The target is an ADP ribosyltransferase domain-containing protein from Listeria monocytogenes.

Target sequence: MENRLPIETNHFKLLALRDYCFTQFRDINLILRENISTKAEFDRLYALTYGTGSITETMFNNFILNINQLDEIFQSRKCEHSIVTYRKFNSEKILNLAVGNTFIDKGFVSTSINKDNLKNVLHSDVLKYDAVAKIVIPVDTPCVYIGDVFNRNETELLLDRGLEYKLISIEDTIFTFEIV

Starting minibinder sequence: MFDDDDDDDYRFRVDQYIREIANEIGEFGFPEFADEVFRNASYLFNRWGITEDEIKDKYPDFYDLYLEYLEQ

Structure prediction before any mutation:
Amino acid sequence: MENRLPIETNHFKLLALRDYCFTQFRDINLILRENISTKAEFDRLYALTYGTGSITETMFNNFILNINQLDEIFQSRKCEHSIVTYRKFNSEKILNLAVGNTFIDKGFVSTSINKDNLKNVLHSDVLKYDAVAKIVIPVDTPCVYIGDVFNRNETELLLDRGLEYKLISIEDTIFTFEIV
Amino acid sequence: MFDDDDDDDYRFRVDQYIREIANEIGEFGFPEFADEVFRNASYLFNRWGITEDEIKDKYPDFYDLYLEYLEQ
Repeated sequence: MENRLPIETNHFKLLALRDYCFTQFRDINLILRENISTKAEFDRLYALTYGTGSITETMFNNFILNINQLDEIFQSRKCEHSIVTYRKFNSEKILNLAVGNTFIDKGFVSTSINKDNLKNVLHSDVLKYDAVAKIVIPVDTPCVYIGDVFNRNETELLLDRGLEYKLISIEDTIFTFEIV
Repeated sequence: MFDDDDDDDYRFRVDQYIREIANEIGEFGFPEFADEVFRNASYLFNRWGITEDEIKDKYPDFYDLYLEYLEQ
């Protein structure tokens, strides 16, 4: 039985994935999670969140173009089988979420299909992440596997923005979610 | 509720990105996305929290490519 992961092969879409995966994930996800529509809003909220300076209008427009490219990827790239994937997780983010309830993440969500990958292993000298999100992804969930294309050795499965996550269970430090 | 605000993780990603740009140019020639990075370098170094002197010291291959870009 072969488990095929959805992959992207279009050159320009791969460039958008690369830009997102390496550094633009902070920029793009702030835009999405805060519903930012102007550079002025972006500069203000980014400085409040991360403490750094402004960018050019051209750079801001490039973030918007890359969001559009990512959206096009997820219109067609979907898992053909149910997948279990993992992410480092700060449990304080859901202090008020009861088991059985859901939340929507407006941003794209980086995960790893291998829970032993550095992104999903609690190894920081500062233990900011106290838990692991185990995410059950049903068939046809928009996602794209990028572990083989950027030589990052992270086994990354990128999930579409705007997905809804149901908290199924909490066992020790493992929080199980299902995409609904 | 997921977030991307862990500074240690971000700095690790920036380190990977800088090294991959240098490797890709050295192996395959100057890629189009590196042009965007170098054109905006002063803003990006500030955003990454790295000075140009730190780039020169820590990422000499990247810095050499950046200097080549500037001489075009």

All structures and binding effects described here are computed predictions, and none has been measured.

What does Glu36Gln do to the starting binder, our first template, whose Glu36 sits near the like charge of target Asp19? The variant underperforms in silico and is dropped. It has no reliable pose, so the contacts cannot explain why removing an apparent repulsion fails to help.

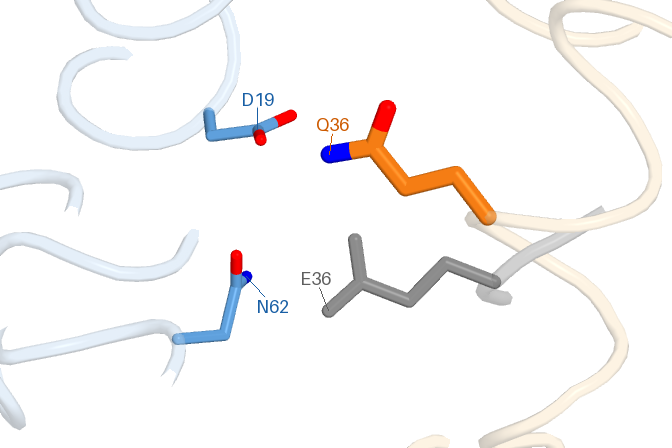
Glu36Gln overlaid on the template's pose near target Asp19 and Asn62, with the old side chain gray, the new one orange and target residues blue. Here and below, any dashes link polar atoms that lie close in one sampled model; only those that persist from model to model count as bonds in the text.

How does Phe2Tyr+Asp3Glu+Tyr10Thr fare? Binder Phe2 nestles among target residues including Phe89, Phe103, Val109 and Ile135, Asp3 pairs with target Lys93, and Tyr10 rests on target Phe25 and Arg26. This combination falls far below the template, with no dependable pose. A hydroxyl in a greasy pocket or the loss of Tyr10's ring could be responsible, but neither is isolated.

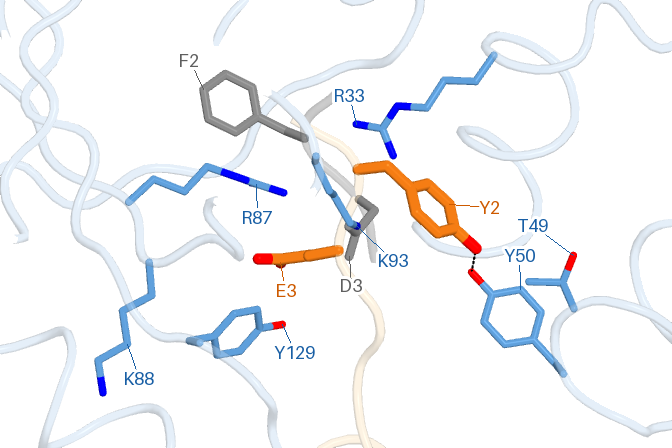
Phe2Tyr+Asp3Glu, with target Arg33, Arg87, Lys93 and Tyr129.

What follows from Asp7Ile+Tyr43Thr+Arg47Gln? Binder Asp7 forms a salt bridge with target Arg26, Tyr43 touches target Thr56, and Arg47 pairs with target Asp27. The trio underperforms in silico, and its placement is uncertain. Giving up complementary charges is a plausible cause, though the blame cannot be divided.

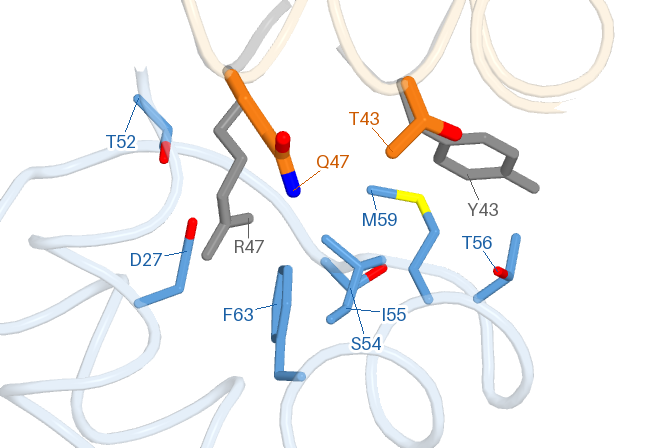
Tyr43Thr+Arg47Gln overlaid on the template's pose, with target Asp27, Ile55 and Thr56.

Binder Asp6 lies against target Lys128 and Tyr129 and has a backbone hydrogen bond to target Arg26, so what does Asp6Phe do? It underperforms the template, and no trustworthy pose emerges. A bulky, uncharged ring may suit these basic surroundings less than a small acid.

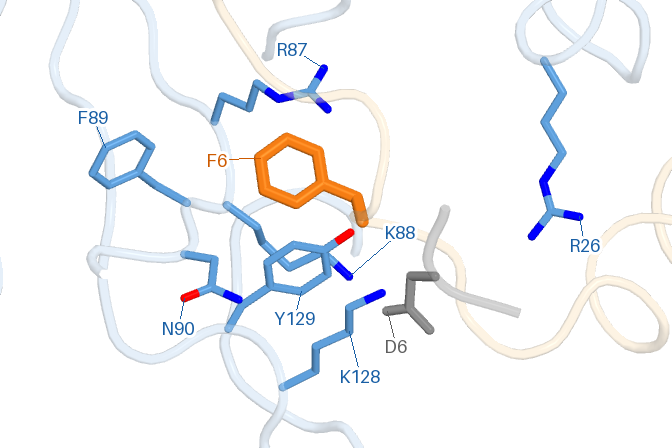
Asp6Phe overlaid on the template's pose, with target Arg26, Lys128 and Tyr129.

What about Asp6Leu, replacing the same aspartate beside target Lys128 and Tyr129? Leucine also underperforms in silico, without a settled pose. Since aromatic and aliphatic replacements both lose, charge or polarity probably matters here.

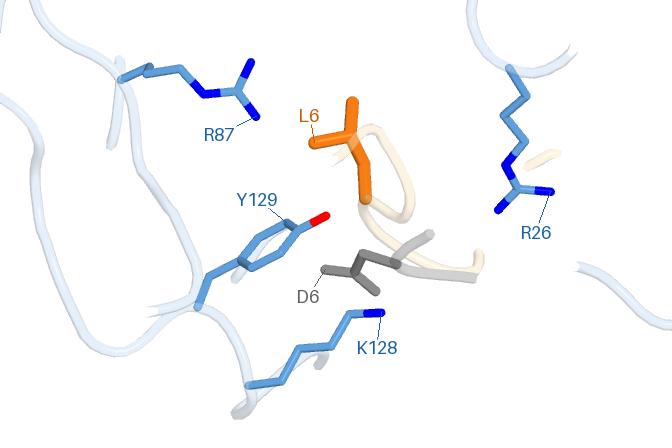
Asp6Leu, with target Arg26, Arg87, Lys128 and Tyr129.

How does the binder respond to Gln16Asn+Arg47Ala? Its Gln16 touches target Phe22 and hydrogen-bonds to target Glu154, while its Arg47 pairs with target Asp27 and lies along target Phe42, Tyr46 and Ile55. The variant underperforms by a wide margin and cannot be placed reliably. Alanine offers neither arginine's charge nor its reach, a likely cost, though shortening Gln16 may contribute.

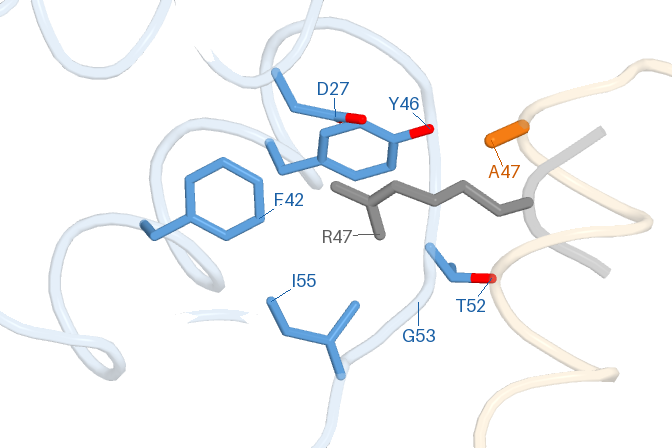
Arg47Ala, with target Asp27, Phe42, Tyr46 and Ile55.

What happens with Phe33Tyr, at a binder loop position that leans on target Arg18? It outperforms the template in silico and takes its place. Tyr33 now meets target Leu15, while binder Asp3 and Asp5 gain hydrogen bonds to target Tyr129 and Tyr50, respectively. The new hydroxyl has no evident partner, so the benefit may come from greater polarity or a shift in how the binder sits.

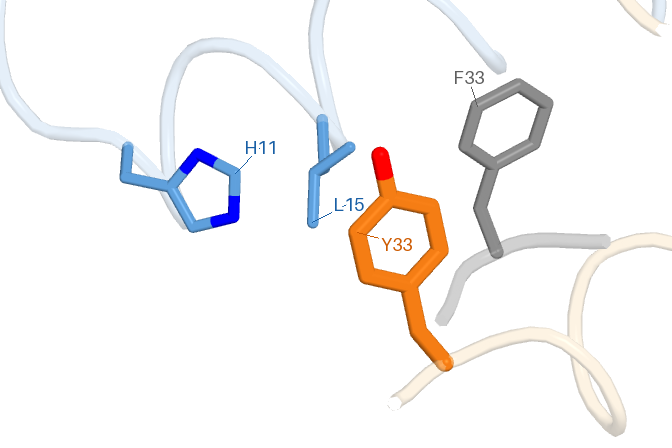
Phe33Tyr, with the old binder overlaid on the new pose beside target His11 and Leu15.

What is the effect of Asp3Gln? Binder Asp3 has a salt bridge to target Lys93 and hydrogen bonds to target Tyr129 and, through the backbone, Arg87. The mutation underperforms and is set aside. Gln3 only grazes the target, and neighbouring binder Asp4 loses hydrogen bonds to target Arg26 and Asn29, suggesting that the aspartate helps seat this loop.

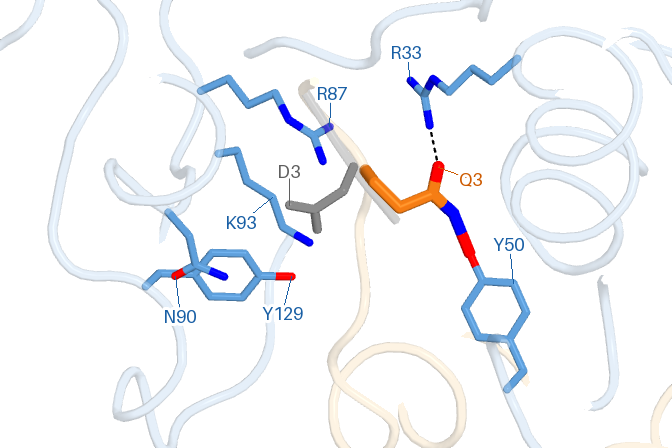
Asp3Gln, with target Arg87, Lys93 and Tyr129.

Where does Asp6Ile+Tyr10Glu lead, given that binder Asp6 touches target Tyr129 and binder Tyr10 covers target Phe25 and Arg26? The pair underperforms heavily in silico, leaving no credible pose. Another hydrophobic residue at position 6 and the loss of aromatic packing at position 10 could both be costly.

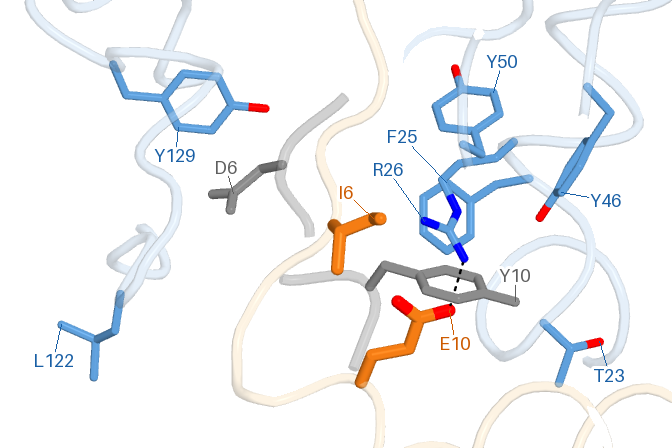
Asp6Ile+Tyr10Glu, with target Phe25, Arg26 and Tyr129.

How does Asp7Glu+Glu36Gln compare? Binder Asp7 pairs with target Arg26, and binder Glu36 still faces the acidic target Asp19. Together the mutations outperform the template, and both are kept. Glu7 preserves the salt bridge, Gln36 hydrogen-bonds to Asp19, and binder Asn40 gains a hydrogen bond to target Gln24. Relief of repulsion may help, but Glu36Gln alone lost in the first trial, so any benefit seems to depend on Glu7 or Tyr33.

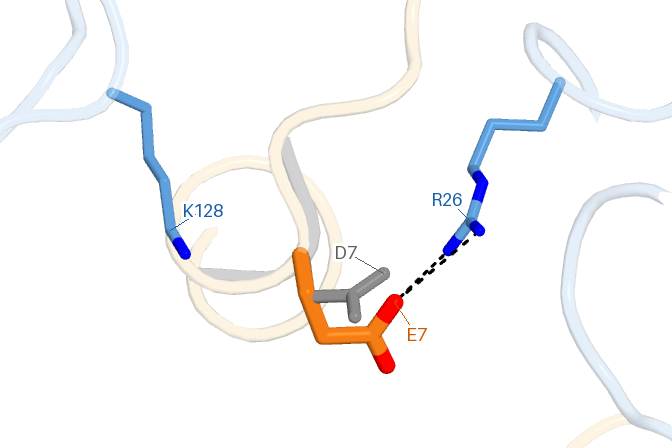
Asp7Glu, with target Arg26 and Lys128.

What does Phe62Tyr change, at a site in the binder's fourth helix with no lasting target contact? The variant outperforms in silico and becomes the template. Tyr62 also stays off the interface, although binder Asp5 gains a backbone hydrogen bond to target Arg26 and binder Arg47 reaches target Thr52. The effect is presumably indirect, and the contacts do not reveal its cause.

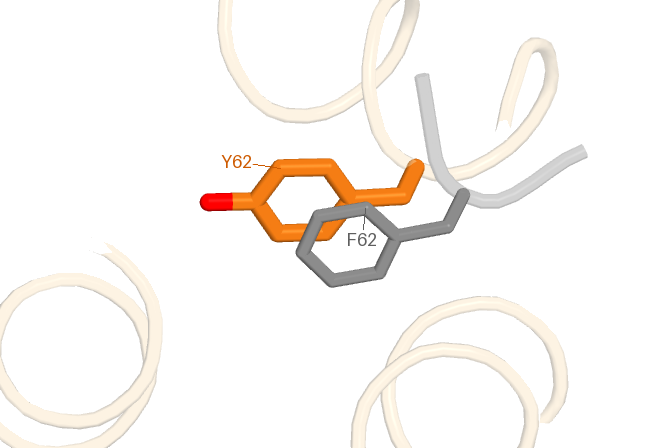
Phe62Tyr, with no target residue near enough to draw.

What comes of Asp8Tyr+Phe12Leu+Glu24Lys, all in the binder's first helix? Asp8 only brushes target His123, Phe12 has no regular partner, and Glu24 pairs with target Arg18. The set greatly underperforms the template. Tyr8 settles against target Val126 and Leu127, but Lys24 makes little contact and binder Arg13 loses its hold on target Phe22 and Glu154. Charge reversal near Arg18 or a displaced helix may outweigh the added packing.

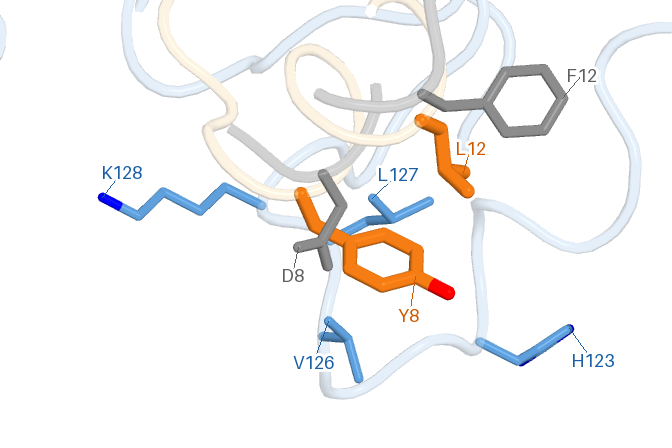
Asp8Tyr+Phe12Leu, with target His123, Val126 and Leu127.

Does Arg13Lys make a difference? Binder Arg13 lies across target Phe22 and Phe25 and pairs with target Glu154, close to the like charge of target Arg152. The result is about level in silico, so the template keeps arginine. Lys13 retains the packing and the positive neighbour but loses the salt bridge, which suggests that this bridge is dispensable.

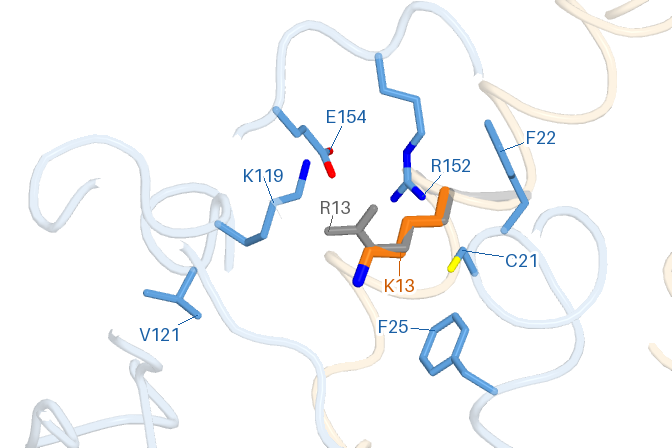
Arg13Lys, with target Phe22, Phe25, Arg152 and Glu154.

How does Phe2Asp+Gln16Phe turn out, when binder Phe2 fills the target's hydrophobic pocket and binder Gln16 touches target Phe22? It underperforms severely and is discarded. Phe16 still meets Phe22, but Asp2 leaves the pocket to pair with target Lys93, and binder Met1 and Asp3 change contacts. The loop appears to slip because the pocket cannot accept a charge, though Phe2Asp is not tested alone.

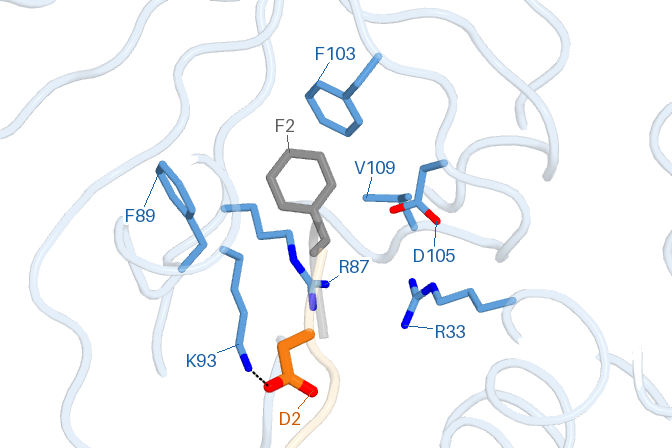
Phe2Asp, with target Phe89, Lys93, Phe103 and Val109.

What results from Phe12Asp+Tyr33Asp+Leu65Ala? Binder Tyr33 rests against target His11 and Leu15, while binder Phe12 and Leu65 have no persistent target contacts. This variant outperforms in silico, and all three mutations enter the template. Asp33 keeps the Leu15 contact and takes over the salt bridge to target Arg18 from binder Glu24, while Asp12 and Ala65 stay off the interface. The new charge pairing is an appealing explanation, but no single mutation can claim the gain.

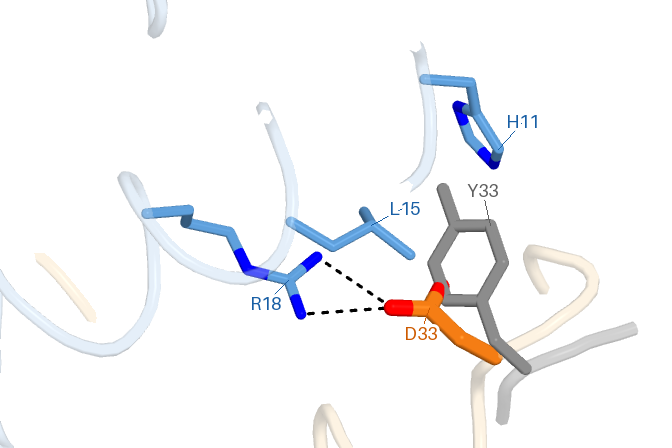
Tyr33Asp, with target His11, Leu15 and Arg18.

What does Tyr10Gly do, where the binder's ring lies on target Phe25 and Arg26? The variant underperforms sharply, with no convincing pose. This single mutation shows that Tyr10 matters to predicted binding, probably through its packing, although glycine may also destabilize the helix.

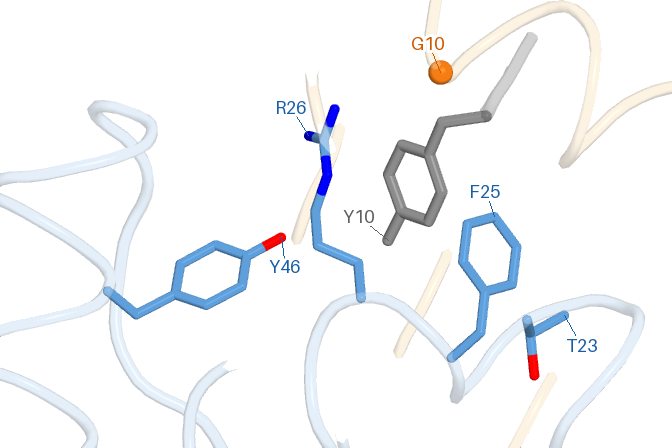
Tyr10Gly overlaid on the template's pose, with target Phe25 and Arg26.

How does Glu20Leu fare, replacing a binder residue that hydrogen-bonds to target Asn151? It roughly ties with the template in silico and is not adopted. Leu20 turns to target Phe22, while binder Asp33 loses touch with target Leu15 and binder Gln36 loses its bond to target Asp19. The gains and losses may cancel.

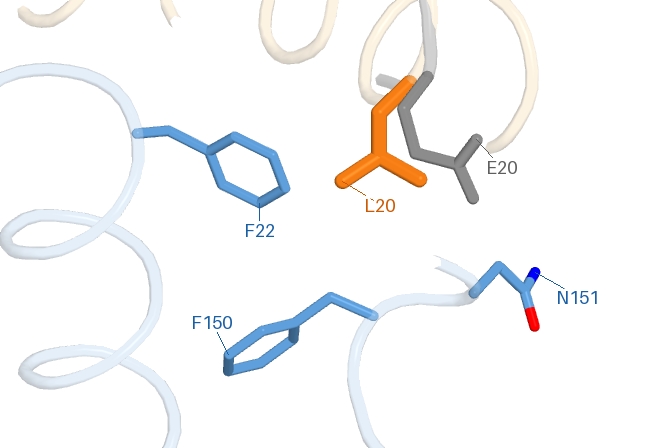
Glu20Leu, with target Phe22, Phe150 and Asn151.

The best design carries Asp7Glu+Phe12Asp+Phe33Asp+Glu36Gln+Phe62Tyr+Leu65Ala. It far outperforms the starting binder in silico, and its interface is predicted with confidence.

Final sequence: MFDDDDEDDYRDRVDQYIREIANEIGEFGFPEDADQVFRNASYLFNRWGITEDEIKDKYPDYYDAYLEYLEQ

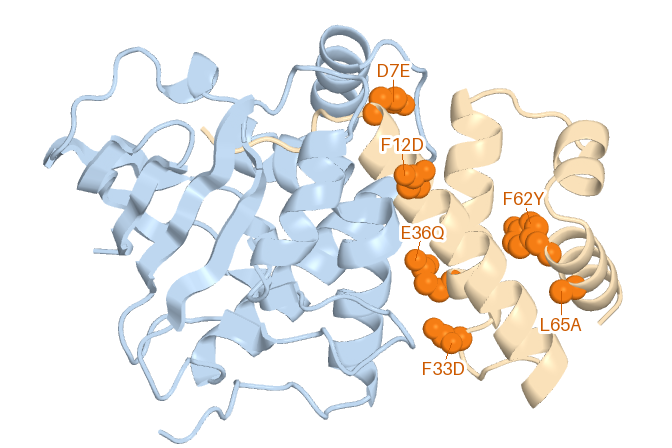
The whole final complex, with the target pale blue, the binder pale orange and side chains that differ from the start as orange spheres.

For this target, the predictions favor aromatic anchors with an acidic stretch between them. Binder Phe2 fills the pocket lined by target Phe89, Phe103, Val109 and Ile135, and binder Tyr10 covers target Phe25 and Arg26. Between them, Asp3 through Asp6 and Glu7 meet the target's basic Arg26, Arg33, Arg87, Lys88 and Lys93. On the binder's second helix, the long, positive Arg47 pairs with target Asp27, though it is only tested alongside other mutations.

Polar residues appear to suit binder position 33, including an acid facing target Arg18, while glutamine at 36 is favored only in combination. Binder position 13 accepts arginine or lysine, position 20 accepts glutamate or leucine, and even a noncontacting site such as 62 can improve predicted binding. The predictions argue against hydrophobic residues at binder position 6, neutralizing Asp3 and removing the ring of Tyr10. Less directly, they also disfavor replacing Phe2 or Arg47, or placing a positive charge at binder position 24.